# Side-chain substitutions in a minibinder against an antirestriction protein

The target is an antirestriction protein.

Target sequence: MIITHASAERITEVKARSPYALFLKGCLFFAAEGNEYNLAGECNYQYNLEVNNIIDVESFFSHHDIAEQAVQQVIELVRDDLEIEASDEEIAELLSNESSIRDFEFNGYDDEGEADWAIQQYQGILAHKLGYDCAKSSDEQGVIYIAYCVDREMQEVEC

Starting binder sequence: MTVMELAEEIFRVMSGFKAGREILEMAREALASDPSEEEIEELREELADILIQARIQGVFRKFRH

Computed backbone of the complex, before any changes:
């Protein structure tokens, strides 16, 4: 399956974490090829990624135990980054789209939109840690794919 | 671009996000610590790279009209 990302800059390297920019988590957001309507604004460059082993975020805990090391690592990253008062099970519900961040108290981000953006990146990170090519998430705007792209090769394509 | 010009541009690209404000605050604190010319240049290069990464990631894409 081919998924597409639009970028304002030419991508030579995707980075995660910097001493000055903790919001850099290494994930990019993709649409299915032919559904570029999910690509916002002026996109100067487009990139294709081939993905074969995709997990729907709603299925994370049908296939994986919350006690798995990768899941526990991501739960702690979410707890620390969002500064959220939630149990492991409640954070797992956020990662699987079973719960909305609007129902929680958090201090790591200014609003629900920023926090939801961070959660989606953690969905991509969790998928990567569990051995998938990307996470698939659905919302009212459609289907989006989140892929951890550090050290990952992508093909630049014409916009 | 200077350190503060880069930090301000990152904040603009990250408009509406706390992460962008944190970059401005960190840049101000770093400059206030009386850094050497070498430390200033290292910070400038790091911020230039962060600006590139923010534009690659497309955070503004999800929240634009």

All structures and outcomes below are computed predictions, plausible but not confirmed by measurement.

## 1. K18H + F60Y

The binder substitutions K18H + F60Y leave the ranking essentially unchanged. In helix 2, H18 trades lysine's hydrogen bond to the target's N107 backbone for one to target D110, while Y60 gives its loop a contact with target A40. These changes bring no net benefit, so the starting binder remains the parent sequence.

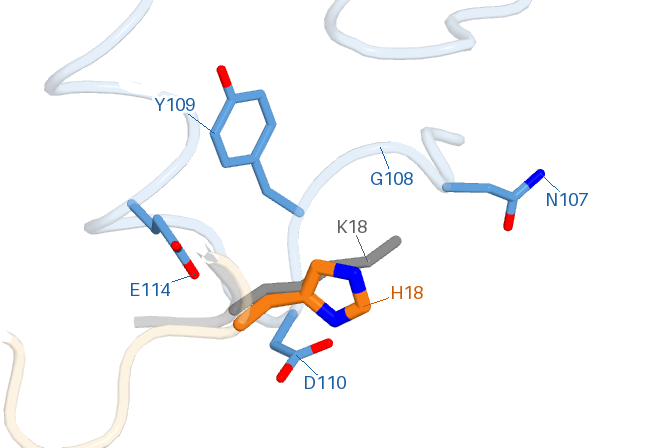
K18H beside target N107, D110 and E114, with the old side chain gray, the new one orange and target residues blue. Here and below, any dashes link polar atoms that lie close in one sampled model; only those that persist from model to model count as bonds in the text.

## 2. F17W + K62R

With F17W + K62R the modelled interface improves, and this design becomes the parent sequence. W17 lies against target E114 and W117, as phenylalanine did. Where K62 only grazed the surface, R62 forms a salt bridge with target D139, a backbone hydrogen bond to target Q141 and a contact with target I144. Arginine's broad charged group may anchor this loop, although either substitution could contribute.

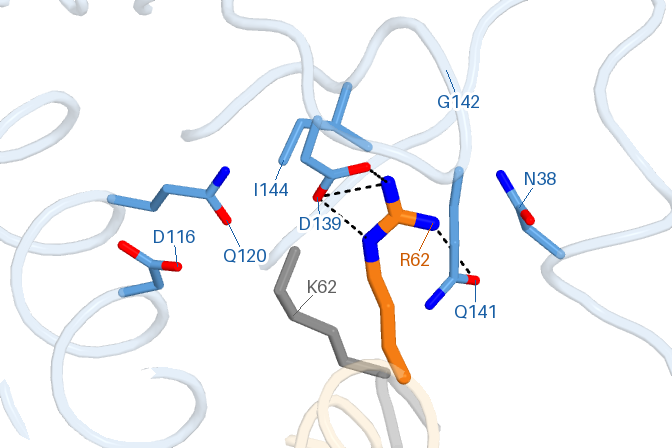
K62R with target D139, Q141 and I144.

## 3. I23M + Q57S

I23M + Q57S gives a poorer predicted binder. M23 reaches target A21 and F23, but S57 in helix 3 loses glutamine's hydrogen bond to the target's C27 backbone. Serine is probably too short to span that gap.

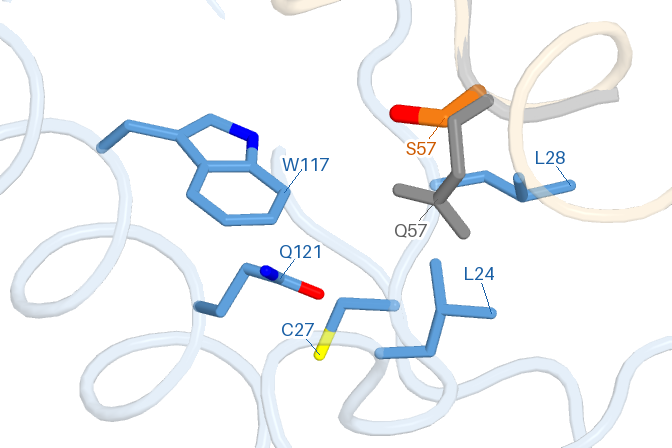
Q57S with target C27, L28 and W117.

## 4. I50E + Q53Y

I50E + Q53Y ranks far worse, and the binder cannot be placed reliably. In the parent sequence, I50 rests on target Y20, A21 and F23, and Q53 hydrogen-bonds to the target backbone at E13 and K15. A charge on that hydrophobic patch and a bulky ring replacing the amide could each be costly.

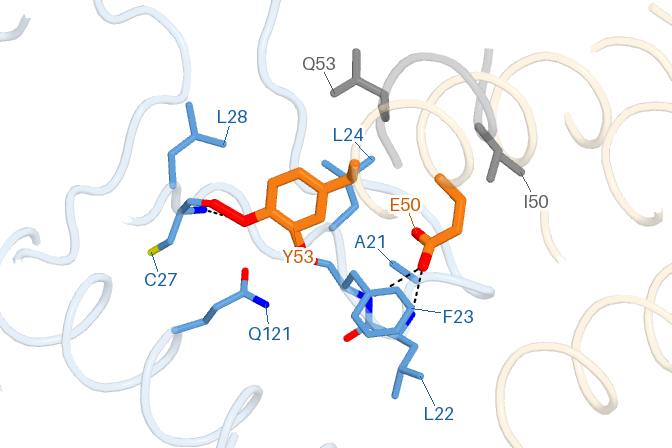
I50E + Q53Y with target A21, F23 and L24.

## 5. K18R + Q53H

K18R + Q53H is predicted to destabilize the complex. R18 reproduces lysine's contacts, whereas H53 keeps the bond to the target's E13 backbone but loses that to K15. Some packing by binder V59, R62 and F63 also disappears. Glutamine's flexible amide may fit this exposed backbone better than a ring.

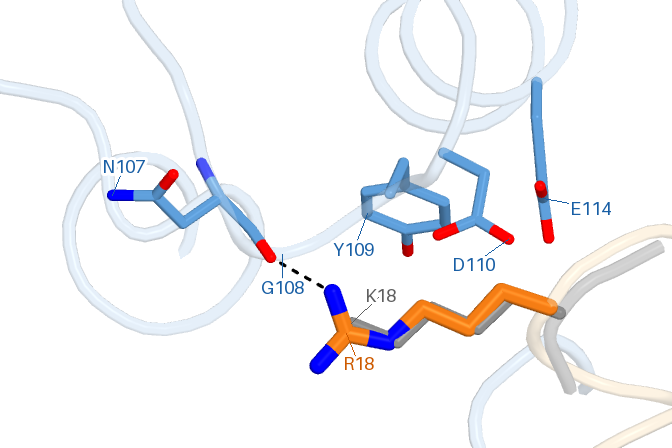
K18R with target N107, Y109 and D110.

## 6. W17Y + Q57D

The modelled interface deteriorates sharply with W17Y + Q57D, leaving no trustworthy arrangement to inspect. Aspartate is shorter than glutamine and lacks its hydrogen-bond donor, so it may fail to engage the target's C27 backbone. The smaller ring at binder position 17 could also matter.

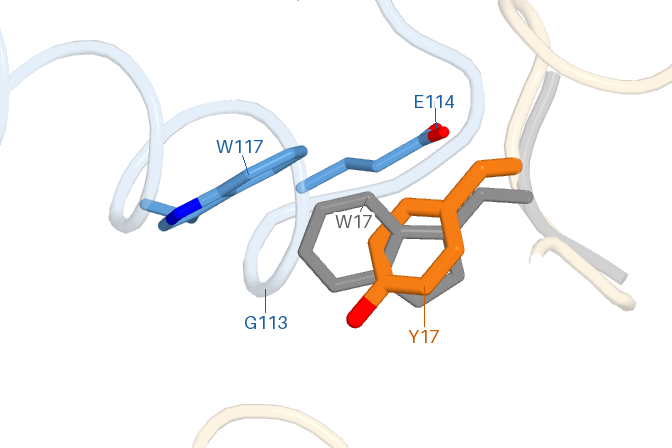
W17Y with target G113, E114 and W117.

## 7. I56W + F63Y

I56W + F63Y is a much poorer predicted binder, and its placement is uncertain. The parent's I56 fits against target I11 and L28, where tryptophan may be too large. Binder F63 meets target F29, D116, W117 and Q120, a site that might also resist an added hydroxyl.

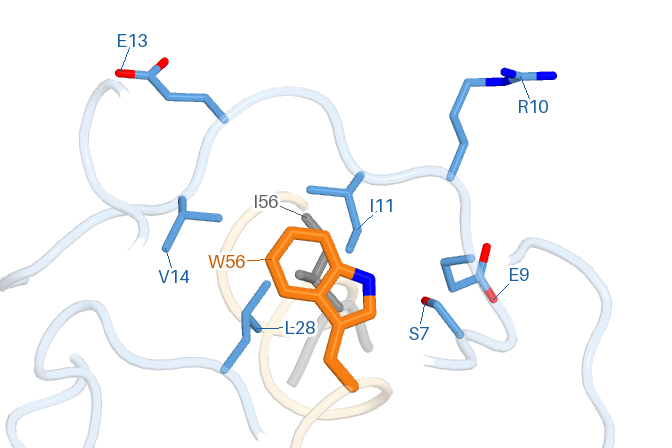
I56W with target E9, I11 and L28.

## 8. W17H + Q53Y

W17H + Q53Y ranks far worse, again without a dependable binding geometry. Both designs containing Y53 fare badly, consistent with a need for glutamine's bonds to the target backbone. Neither isolates it, however, and H17 offers less packing surface than tryptophan.

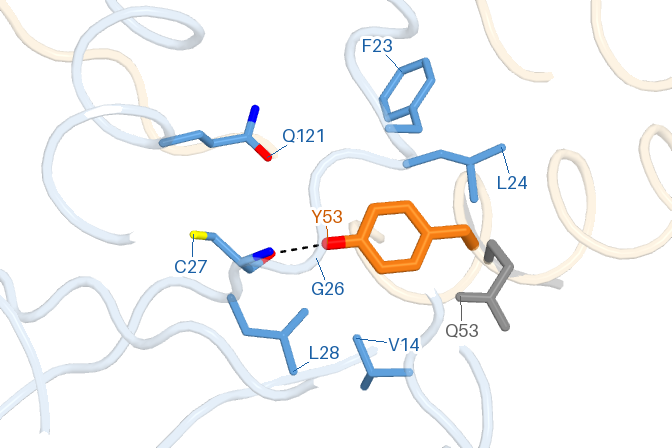
Q53Y with target V14, F23 and L24.

## 9. D49P + F60D

D49P + F60D is predicted to destabilize the complex. P49 gives up the salt bridge to target K15, and D60 loses the aromatic packing against target F23 and W117. The binder shifts, breaking the backbone hydrogen bonds from its R55 and I56 to target A8 and H5. Proline may also distort helix 3.

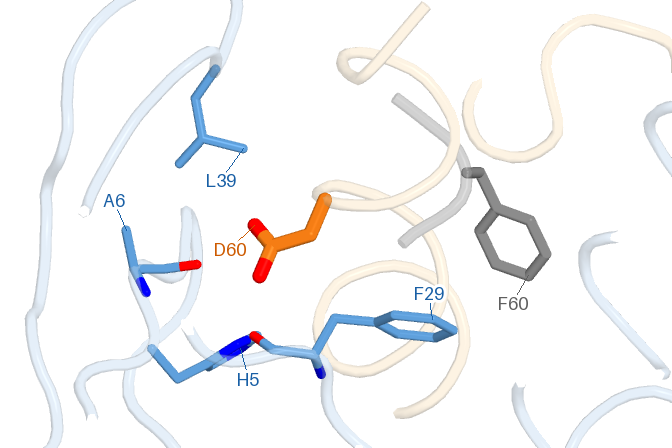
F60D near target H5, A6 and F29, with the old binder superimposed on the new pose.

## 10. V59G + R61E

V59G + R61E is a better predicted binder and becomes the parent sequence. Local contacts do not explain this: G59 gives up packing against target F29 and W117, and position 61 has little contact before or after. Elsewhere, binder Q57 gains packing against target W117 and a hydrogen bond to target Q121, perhaps because the altered loop lets it settle.

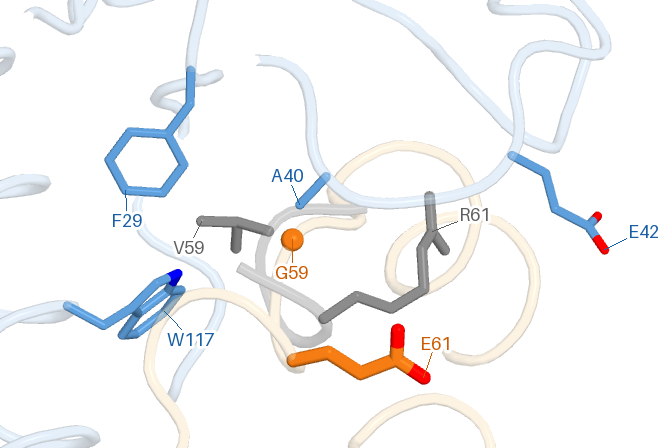
V59G + R61E with target F29, A40, E42 and W117.

## 11. W17S + R62E

With W17S + R62E the modelled interface deteriorates severely. Serine loses the ring's contacts with target E114 and W117, the salt bridge to target D139 disappears, and the binder moves. That aspartate would be expected to repel E62, although the two substitutions' effects cannot be separated.

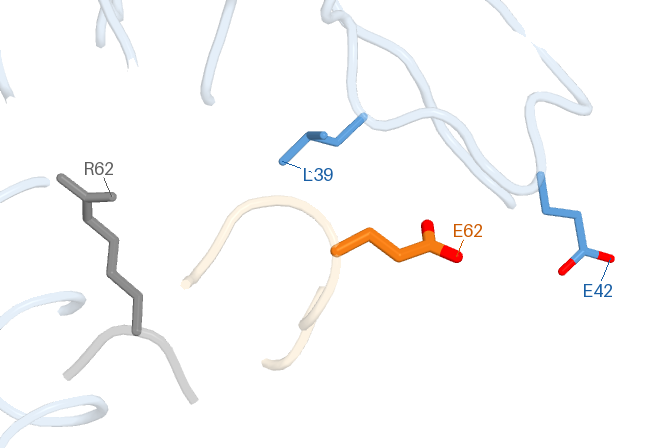
R62E near target L39 and E42, with the old binder overlaid on the new pose.

## 12. I56V + F63S

I56V + F63S ranks far worse. V56 retains only the contact with target I11, losing its backbone bond to target H5. S63 holds none of phenylalanine's contacts with target F29, G113, D116, W117 and Q120, which probably leaves an important surface uncovered.

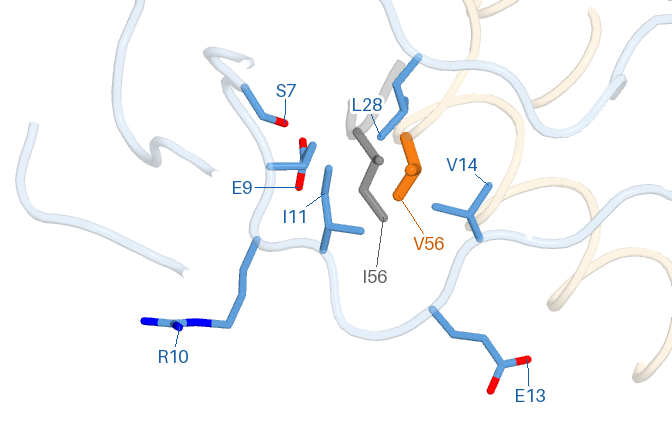
I56V with target E9, I11 and L28.

## 13. I56L + F63Y

I56L + F63Y is predicted to destabilize the complex greatly. L56 loses contact with target E9 and L28. Y63 preserves the ring's packing and adds a hydrogen bond to target Q120, while binder Q57 loses its bond to target Q121. So large a penalty for conservative changes suggests that precise shape matters at one or both sites.

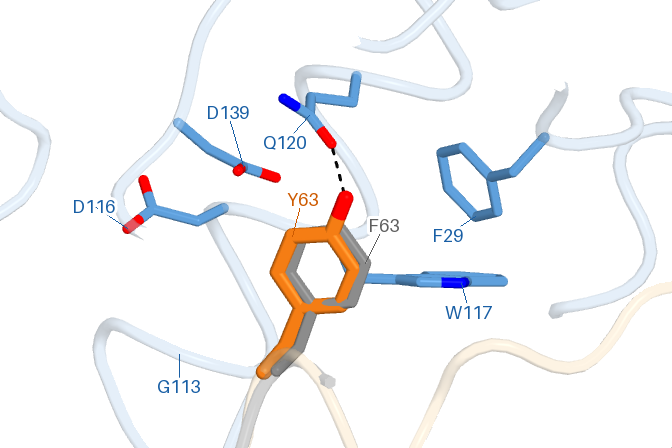
F63Y with target F29, W117 and Q120.

## 14. G59L + R62K

G59L + R62K yields a poorer predicted binder. L59 restores packing against target F29, but K62 lacks arginine's bonds to target D139 and Q141. As in the starting binder, a positive charge alone seems insufficient to engage this site.

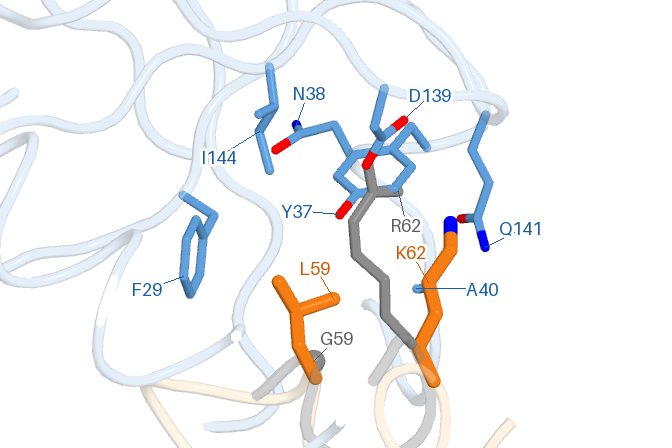
G59L + R62K with target F29, D139 and Q141.

## 15. K18R + A54V

K18R + A54V is predicted to stabilize the complex, and both substitutions enter the parent sequence. R18 keeps most of lysine's contacts. V54 reaches target F23, which alanine did not steadily touch, while binder I50 leaves that ring and Q53 gains contact with target V14. Valine's extra hydrophobic bulk is a plausible cause, but is not tested alone.

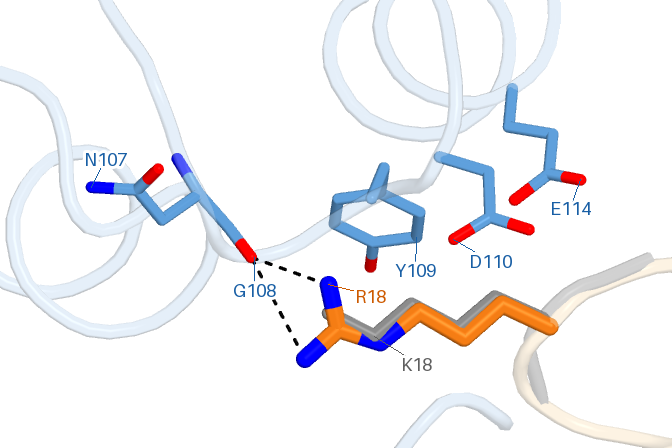
K18R with target N107, Y109, D110 and E114.

## 16. D49H + F63I

The modelled interface deteriorates with D49H + F63I. H49 loses the salt bridge to target K15, and I63 touches only target W117. Binder Q57 also loses its bond to target Q121. A branched side chain apparently cannot cover the surface that the flat ring does.

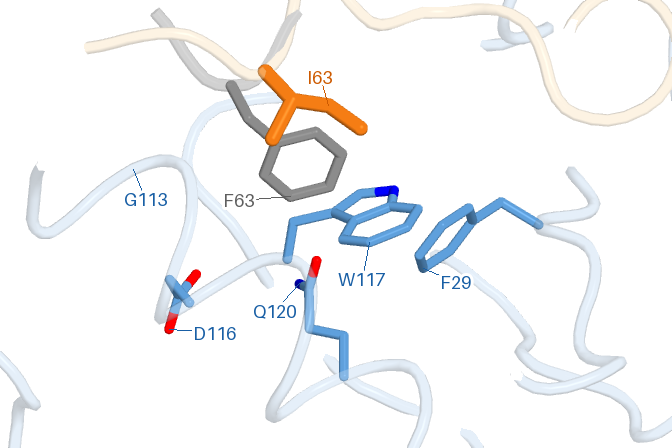
F63I with target F29, W117 and Q120.

## 17. D49I + I56V

D49I + I56V ranks about level with the parent sequence, which is retained. I49 lies against target K15 without a salt bridge, suggesting that the charge is dispensable. V56 keeps its backbone bond to target H5 and its contacts with target I11 and L28. This tolerance points to F63S as the likelier liability in design 12, although the backgrounds differ.

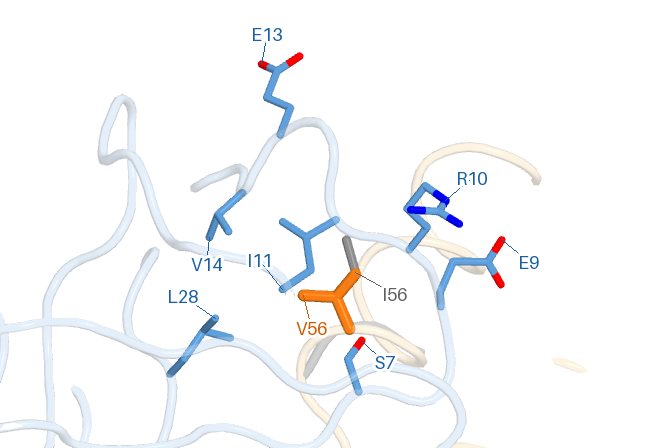
I56V beside target I11, V14 and L28.

## 18. I52V + F63I

I52V + F63I is a poorer predicted binder. V52 still touches target E9, but I63 makes no lasting contact, and the bonds from binder R62 to target D139 and from binder Q57 to target Q121 disappear. Phenylalanine may therefore help position its neighbours.

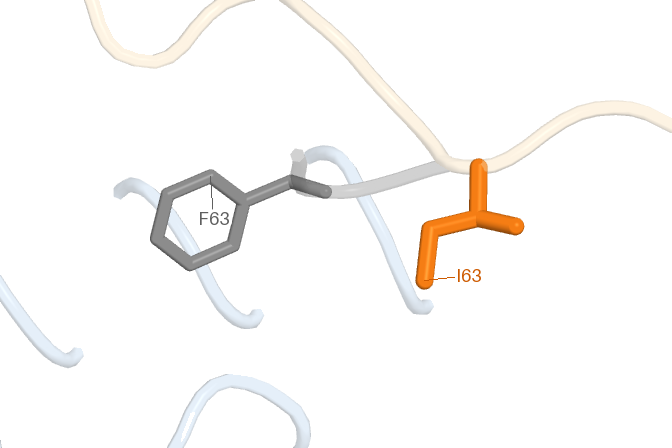
F63I with the old binder superimposed on the new pose and no target residue near enough to draw.

## 19. D49Y + E61N

D49Y + E61N ranks worse. Y49 stays against target K15 but exchanges the salt bridge for a hydrogen bond to target E13, while N61 remains peripheral. Binder I52 loses contact with target E9. Since design 17 tolerates losing the salt bridge, the cause is unclear.

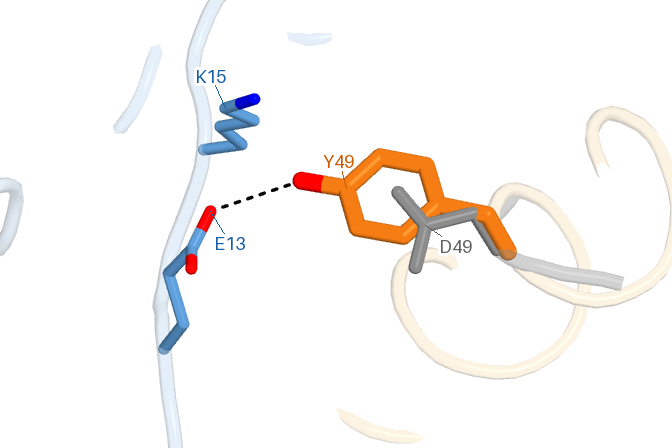
D49Y with target E13 and K15.

## The final binder and the target's preferences

Design 15 is the best overall and ranks far better than the start, with a confidently predicted interface. It carries F17W + K18R + A54V + V59G + R61E + K62R.

Final binder sequence: MTVMELAEEIFRVMSGWRAGREILEMAREALASDPSEEEIEELREELADILIQVRIQGGFERFRH

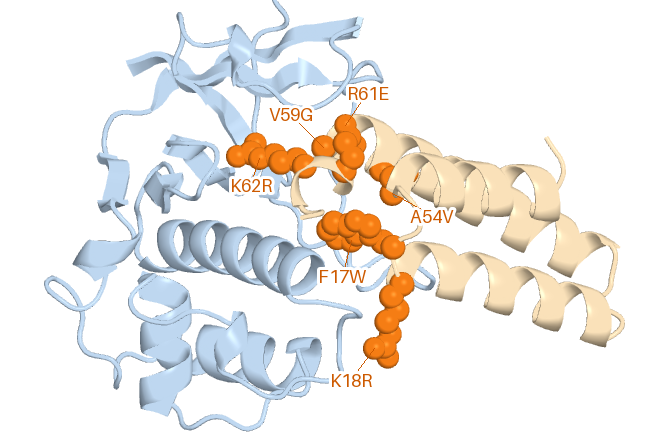
The final complex, with the target pale blue, the binder pale orange and side chains that differ from the start as orange spheres.

The predictions favor a helix 3 that combines backbone recognition with compact hydrophobic packing. Glutamines at binder positions 53 and 57 bond to the target backbone at E13, K15 and C27. Binder I50 and V54 cover target Y20, A21 and F23, while isoleucine, or possibly valine, at position 56 fits target I11 and L28. Binder R55, never varied, pairs with target A8 and E9.

Outside this helix, the favored binder places W17 and F63 against the target helix bearing W117, and R62 against target D139. Binder R18 and R21 meet the acidic region around target D110 and E114. Positions 59 and 61 appear to need little direct contact.

Because the substitutions come in pairs, individual preferences remain inferences. The predictions argue against rings at binder position 53, short side chains at 57, leucine or tryptophan at 56, a charge at 50, proline within helix 3, and replacement of W17, R62 or F63.